Biochemist: The target is a STAS/SEC14 domain-containing protein from Flavobacteriaceae: MGIINYFDLEDSELFVFDEFISNQIKEGVVIEPKHNELLNEYIQKLFSGKNMVYVSNRAKSYSVNPMIYTEAQKIPNLVAIAMIPDTALMRKNAEFEKEFYDKPYAIFENLNDAIRWVHQIVSKENAKDDVAREKNLKQGSESK

The starting design is a 64-residue minibinder: GPSRKEIEFREFEKAFKQFLKNMQNEGDYEGILSLMERYKEKNPEFAERVDALKRDVEEARRRL

Predicted structure:
Amino acid sequence: MGIINYFDLEDSELFVFDEFISNQIKEGVVIEPKHNELLNEYIQKLFSGKNMVYVSNRAKSYSVNPMIYTEAQKIPNLVAIAMIPDTALMRKNAEFEKEFYDKPYAIFENLNDAIRWVHQIVSKENAKDDVAREKNLKQGSESK
Amino acid sequence: GPSRKEIEFREFEKAFKQFLKNMQNEGDYEGILSLMERYKEKNPEFAERVDALKRDVEEARRRL
Repeated sequence: MGIINYFDLEDSELFVFDEFISNQIKEGVVIEPKHNELLNEYIQKLFSGKNMVYVSNRAKSYSVNPMIYTEAQKIPNLVAIAMIPDTALMRKNAEFEKEFYDKPYAIFENLNDAIRWVHQIVSKENAKDDVAREKNLKQGSESK
Repeated sequence: GPSRKEIEFREFEKAFKQFLKNMQNEGDYEGILSLMERYKEKNPEFAERVDALKRDVEEARRRL
């Protein structure tokens, strides 16, 4: 995995890699559903349906409307969220926010641990997709 | 004008310098180094320049 793209947006810095997006939200921002809409546009444009993970690197103080998670889980190729909180308070907030997300959500102390988990999750989801594709090809062949 | 590969590397270099500013602990520096090594494996023509950027990471790491 390497850095593919960088976007300096109004409310965050977005770092795009092969299997994940690292989103560094700016100081004092309140994350709302409109930020999800913009993020989804980047996800679809840059990953073209490939499985990927959202990574939040929390170096700044910001807040989140928890309803963003009910919308994020509707993005089919966003298969997990990894949070890297900087402080105990940020960790506590991440634990609360986790309850609003129904896909894998994990909290890490550093980027290296998050990257290892990203690879594991993406590999697992890709293997599931491969199995499903093979099953569909066999069913199509049998129906002829 | 510069080649497509050179343009892509310059975007990587710009992104790297911004991303490095967000690193805060030993595990973060280990993480960014692993991403850079992966980039070098995929783009061996830039290996020397990637190694030069790794020196910036090691320098920032020493300040912990």

How does it sit?

Structural biologist: The structures, and every verdict on whether binding rises, falls or holds, are computed rather than measured. On binder helix 1, Phe19 rests against target Ile3, Phe15, Phe17, Ser22 and Leu111. On helix 2, Leu35 meets target Phe17, Phe20 and Ile115. Between them, binder Asn25, Gly27 and Asp28 hydrogen-bond to the target backbone at Glu109, Asn112 and Leu111, respectively.

Biochemist: Does Gln24Thr in the binder reduce its hold on the target?

Structural biologist: Yes, the predicted hold is reduced. This loop glutamine only grazes target Ala59 and Asp86. Threonine hydrogen-bonds to target Arg58, and binder Arg38 gains a salt bridge with target Asp18, so the contacts don't explain the decline.

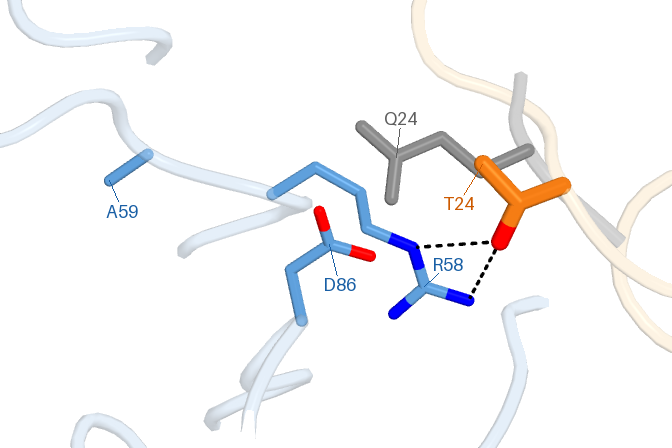
Gln24Thr near target Arg58, Ala59 and Asp86, with the old side chain gray, the new one orange and target residues blue. Throughout, dashed lines are the polar contacts of just the one model drawn; a bond that most other predictions lack is treated as absent in the text.

Biochemist: Could Asn22His+Gln24Lys weaken the interaction?

Structural biologist: Unlikely; it should strengthen it, and it becomes the running best. At the end of helix 1, Asn22 simply touches target Gln24. Histidine hydrogen-bonds to that residue and target Glu13, and lies against target Phe15. Lysine hydrogen-bonds to target Asn57 and leans on Asp86. Either substitution could be responsible.

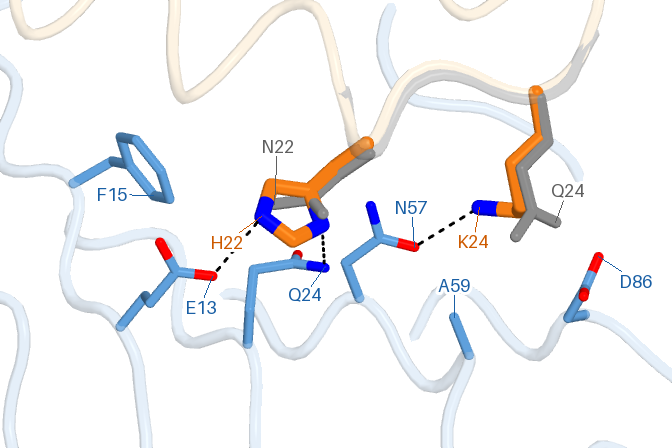
Asn22His+Gln24Lys among target Glu13, Phe15, Gln24, Asn57 and Asp86.

Biochemist: What is the expected effect of Asp28Val+Tyr39Phe?

Structural biologist: It is expected to diminish binding greatly, and no reliable placement emerges. Both sit in helix 2. Valine cannot reproduce the aspartate side chain's hydrogen bond to the backbone of target Leu111, while phenylalanine removes the hydroxyl from a ring touching target Gly2. I suspect the lost bond, but neither substitution is isolated.

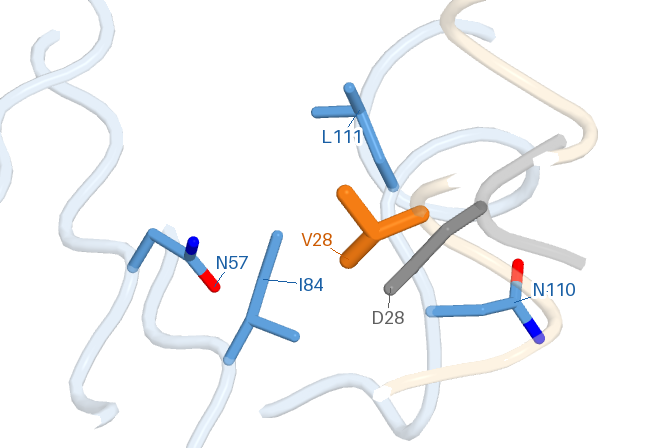
Asp28Val near target Asn57, Ile84, Asn110 and Leu111.

Biochemist: Does Lys24Trp+Leu35Ile make this a weaker binder?

Structural biologist: Yes, a far weaker one in the prediction. Tryptophan gives up lysine's contacts and finds no stable partner. Isoleucine leaves leucine's hydrophobic patch and only brushes target Ile3. The binder shifts, and its His22 loses the hydrogen bond to target Gln24. Either loop bulk or branching near the helix backbone might disturb the fit.

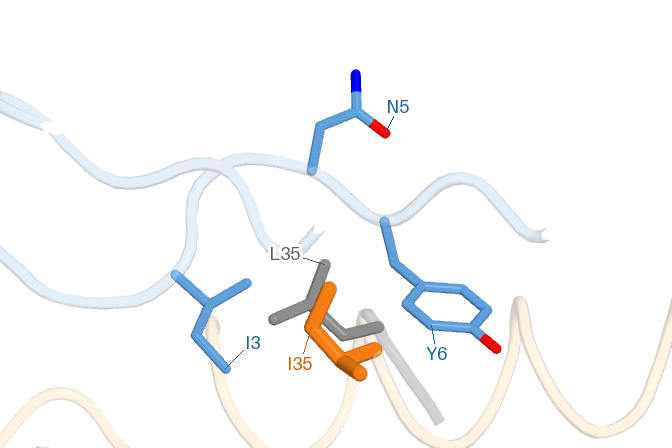
Leu35Ile near target Ile3, Asn5 and Tyr6, with the old binder laid onto the new pose.

Biochemist: Is Ile32Leu+Ser34Val predicted to bind more weakly than the running best, or more strongly?

Structural biologist: More strongly, most likely, and both helix 2 substitutions carry forward. Residue 32 skims target Leu111 either way. Serine hardly reaches target Asn112 and Ile115, whereas valine settles against the nonpolar Ile115. Binder His22 also gains a backbone hydrogen bond to target Asn57. The pair alone doesn't establish which substitution helps.

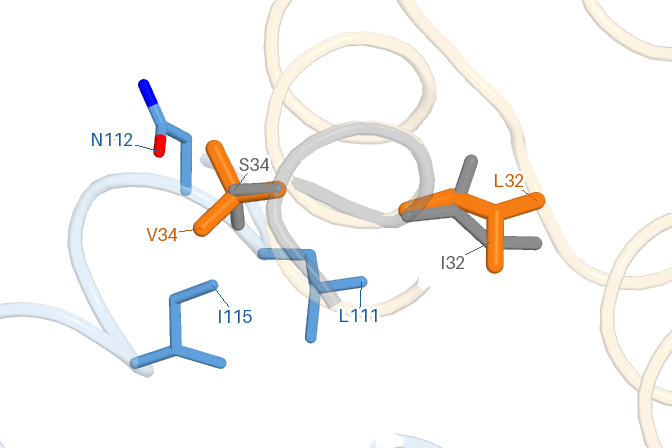
Ile32Leu+Ser34Val beside target Leu111, Asn112 and Ile115.

Biochemist: Does Gln18Phe loosen the hold?

Structural biologist: Yes, the modelled hold is looser. Both side chains lie against target Tyr6 and Phe15 from helix 1, so the contacts leave the loss unexplained. Aromatic neighbors don't guarantee that another ring helps.

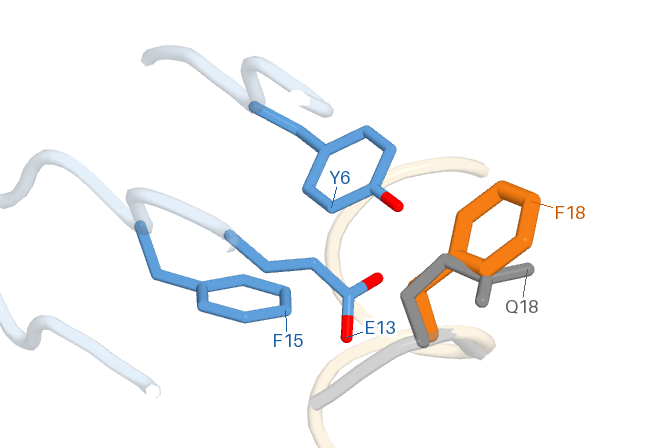
Gln18Phe beside target Tyr6, Glu13 and Phe15.

Biochemist: Could Gly31Val+Lys42Tyr weaken the interaction?

Structural biologist: Yes, it likely weakens it severely, leaving no trustworthy bound arrangement. In helix 2, Gly31 lies just within reach of target Leu111, Asn112 and Ile115, and Lys42 touches target Met1. Valine may not fit where the helix passes so close, though tyrosine could also contribute.

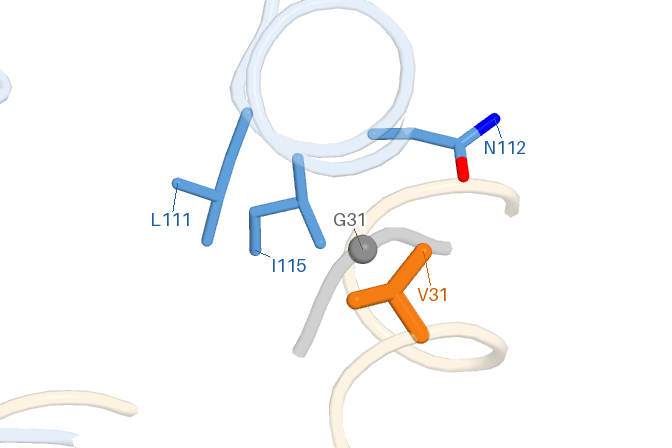
Gly31Val facing target Leu111, Asn112 and Ile115.

Biochemist: What should Phe16Val+Gly27Asp do to binding?

Structural biologist: It is expected to diminish it. In helix 1, valine loses phenylalanine's faint touch on target Ile3. At the start of helix 2, aspartate keeps the backbone bond to target Asn112 and adds contact with Asn110. Despite gains elsewhere, hydrogen bonds from binder His22 to target Asn57 and binder Asn25 to target Glu109 disappear, suggesting a disturbed loop.

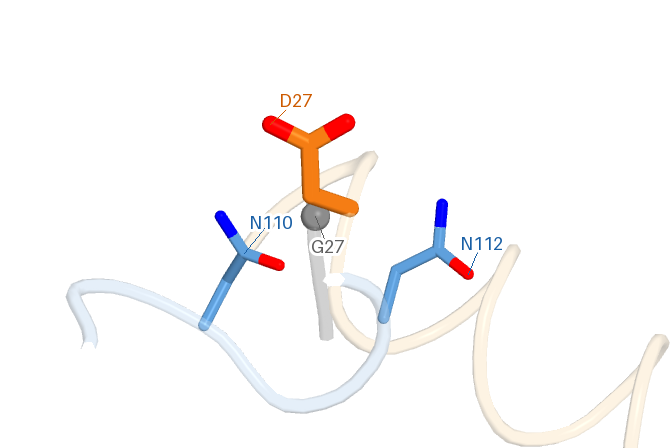
Gly27Asp beside target Asn110 and Asn112.

Biochemist: Is the Ala15Val variant a weaker binder?

Structural biologist: Not weaker, just about equivalent in the prediction, so alanine stays. This helix 1 position trades target Ile3 for Ile4, Asn5, Tyr6 and Phe17. Meanwhile, binder Phe12 loses target Ile3 and binder His22 loses its backbone bond, so gains and losses may cancel.

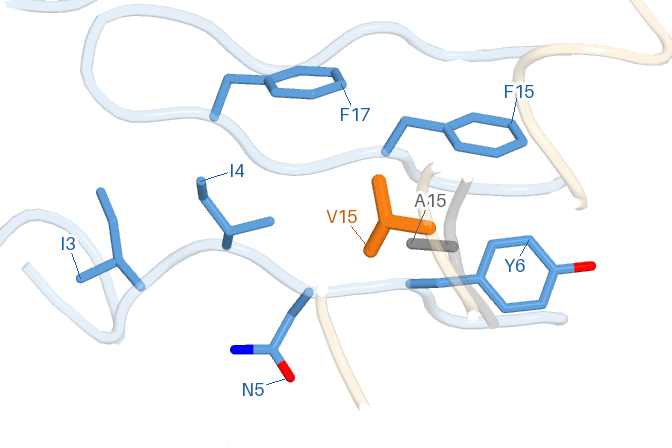
Ala15Val among target Ile3, Ile4, Asn5, Tyr6 and Phe17.

Biochemist: Would Gln18Met be weaker or stronger than the running best?

Structural biologist: Probably neither; binding should be roughly equal, and glutamine stays. Methionine keeps the contacts with target Tyr6 and Phe15. A flexible, unbranched chain may suit this spot better than a rigid ring.

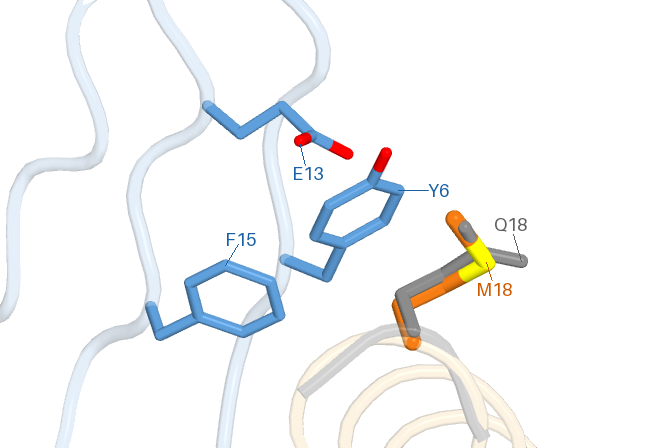
Gln18Met beside target Tyr6, Glu13 and Phe15.

Biochemist: Does Phe12Ala reduce the hold?

Structural biologist: No, the predicted hold becomes firmer, making this the running best. In helix 1, phenylalanine rests on target Ile3. Alanine meets target Ile4 instead, as do binder Phe16 and Tyr39. Removing bulk may let the target's N-terminal segment settle against both helices.

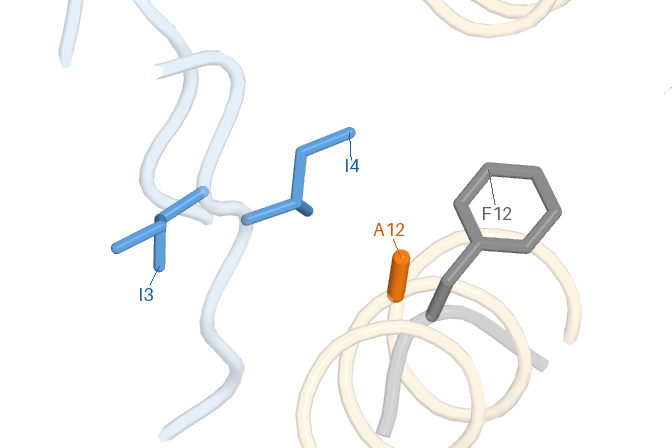
Phe12Ala beside target Ile3 and Ile4.

Biochemist: Could His22Ile+Gly31Ala weaken the interaction?

Structural biologist: Yes, it likely does. Isoleucine still touches target Phe15 and Gln24 but cannot make histidine's side-chain hydrogen bonds. Alanine presses on target Leu111 and Asn112, while binder Lys24 swaps its bond to target Asn57 for a salt bridge with Asp86. Isoleucine's shape or crowding at position 31 could be the cost.

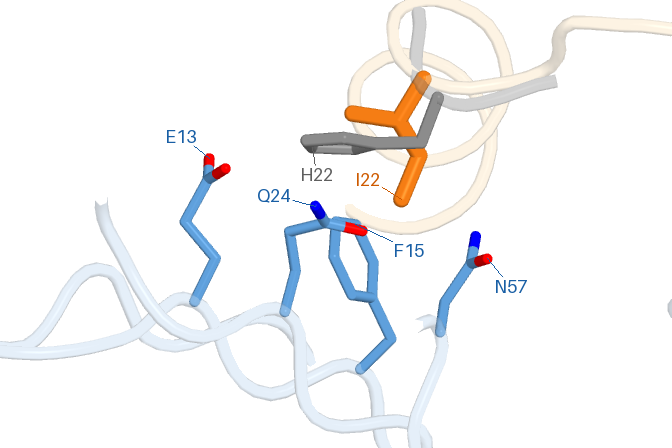
His22Ile among target Glu13, Phe15, Gln24 and Asn57.

Biochemist: What is the expected effect of Met23Arg?

Structural biologist: It should diminish binding. The loop methionine covers target Leu111. Arginine instead hydrogen-bonds to target Asn57, which binder Lys24 gives up while forming a salt bridge with target Asp86. The new polar contacts apparently don't repay the lost hydrophobic one.

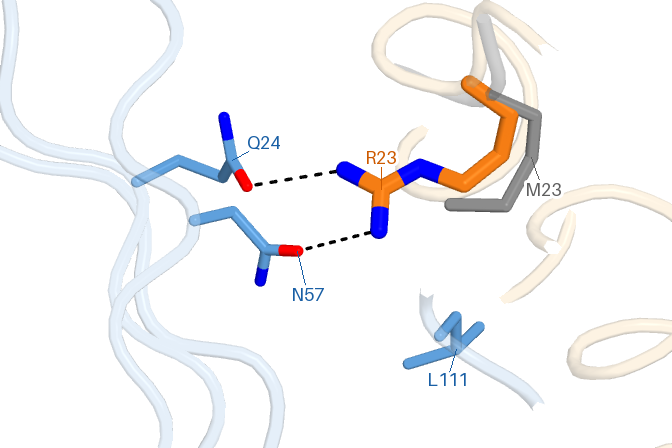
Met23Arg near target Gln24, Asn57 and Leu111.

Biochemist: Does Val34Ser make a weaker binder?

Structural biologist: Not weaker, just comparable as modelled, and valine stays. Serine only skims target Asn112 and Ile115, and binder Lys24 loses its bond to target Asn57. Valine's packing on Ile115 thus looks dispensable here, hinting that binder Leu32 contributes to the earlier gain.

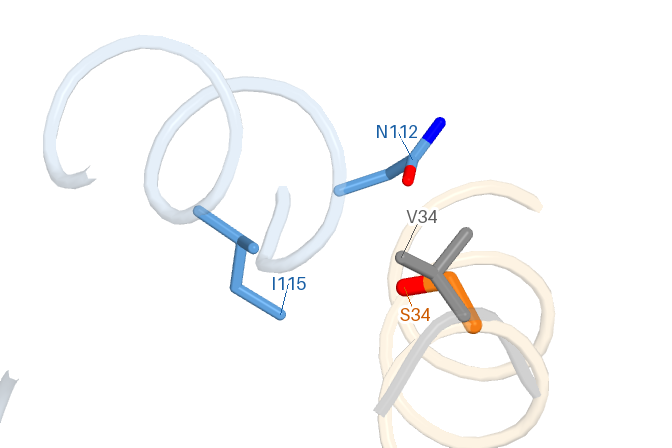
Val34Ser beside target Asn112 and Ile115.

Biochemist: Would Phe19Thr+Leu35Val be expected to bind more weakly or more strongly?

Structural biologist: More weakly, most likely. Threonine keeps target Phe15 and Phe17 but no longer reaches Ser22 or Leu111. Valine retains leucine's partners, though binder Val34 loses target Ile115 and binder Gln18 loses target Phe15. Smaller side chains probably fill this hydrophobic surface less well, despite new salt bridges elsewhere.

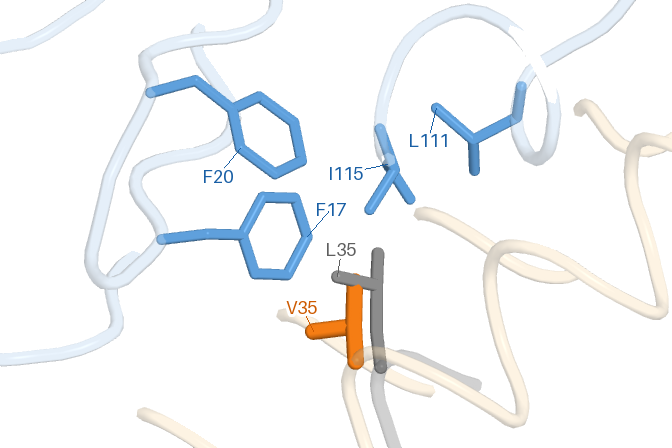
Leu35Val facing target Phe17, Phe20, Leu111 and Ile115.

Biochemist: Does His22Leu+Arg38Met reduce the hold?

Structural biologist: No, the computed hold is essentially unaffected, and the running best stands. Leucine preserves the packing against target Phe15 and Gln24 without histidine's hydrogen bonds, which suggests those bonds are optional. At position 38 in helix 2, neither side chain has a lasting target contact.

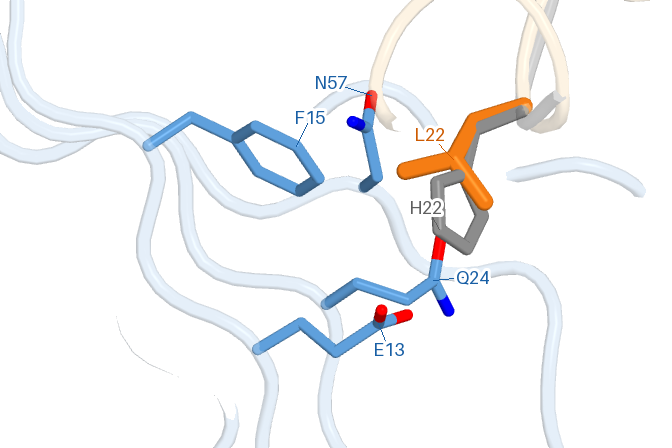
His22Leu among target Glu13, Phe15, Gln24 and Asn57.

Biochemist: Could Phe19Thr+Leu32Met weaken the interaction?

Structural biologist: Yes, it likely weakens it. Threonine retains only target Phe15, while methionine, like leucine, just grazes target Leu111. Binder Met23 also loses Leu111, and binder Lys24 its bond to target Asn57. Both Thr19 variants decline, which points to the missing ring without isolating it.

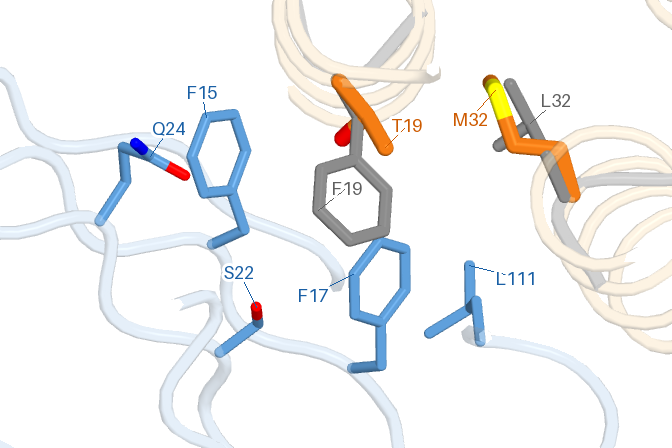
Phe19Thr+Leu32Met near target Phe15, Phe17, Ser22 and Leu111.

Biochemist: What effect should Lys24Arg have?

Structural biologist: It is expected to have essentially none, so lysine stays. Arginine loses the hydrogen bond to target Asn57 but lies against Ala59 and Asp86. Both offer a long, positive side chain near that aspartate, which may explain the tie.

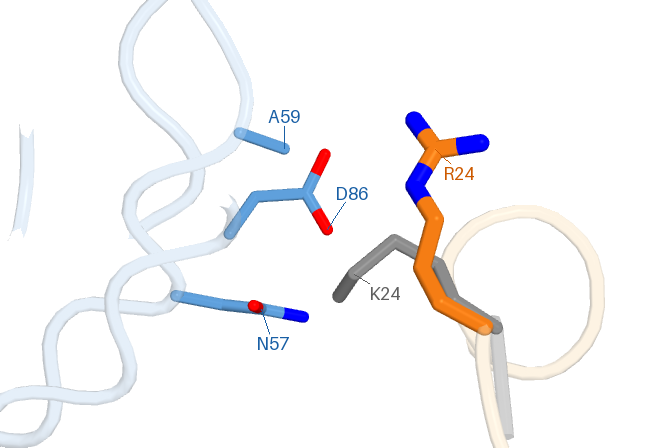
Lys24Arg beside target Asn57, Ala59 and Asp86.

Biochemist: Which design is best overall?

Structural biologist: The one carrying Phe12Ala+Asn22His+Gln24Lys+Ile32Leu+Ser34Val. It is predicted to bind far better than the start, with a confidently modelled interface: GPSRKEIEFREAEKAFKQFLKHMKNEGDYEGLLVLMERYKEKNPEFAERVDALKRDVEEARRRL

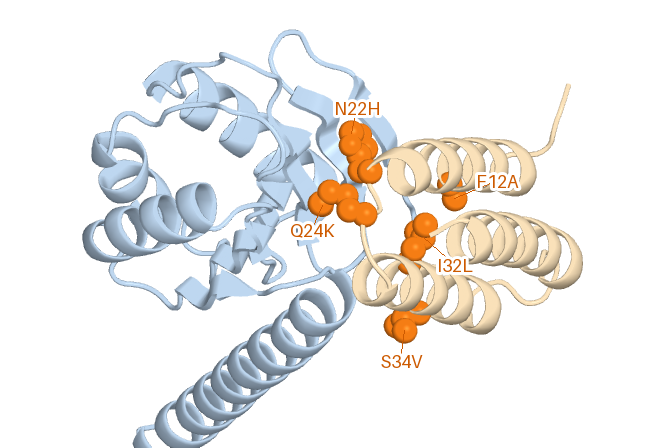
The final complex, with the target pale blue, the binder pale orange and side chains that differ from the start as orange spheres.

Biochemist: What does this target want from a binder?

Structural biologist: The predictions favor substantial hydrophobic side chains, binder Phe19, Met23 and Leu35, over the surface formed by target Phe15, Phe17, Phe20, Leu111 and Ile115. They also favor keeping binder Asn25, Gly27 and Asp28 bonded to the target backbone, with Gly31 and Leu32 nearby, although much of that evidence comes from paired substitutions.

Elsewhere on the binder, they favor a small residue at 12, glutamine or methionine at 18, histidine or perhaps leucine at 22, and lysine or arginine at 24. Positions 15, 34 and 38 show some latitude. They argue against phenylalanine at 18, arginine at 23 and threonine at 24, and less directly against shrinking Phe19 or putting beta-branched residues at 22, 28, 31 or 35. Added hydrogen bonds and salt bridges alone are a poor guide to stronger predicted binding.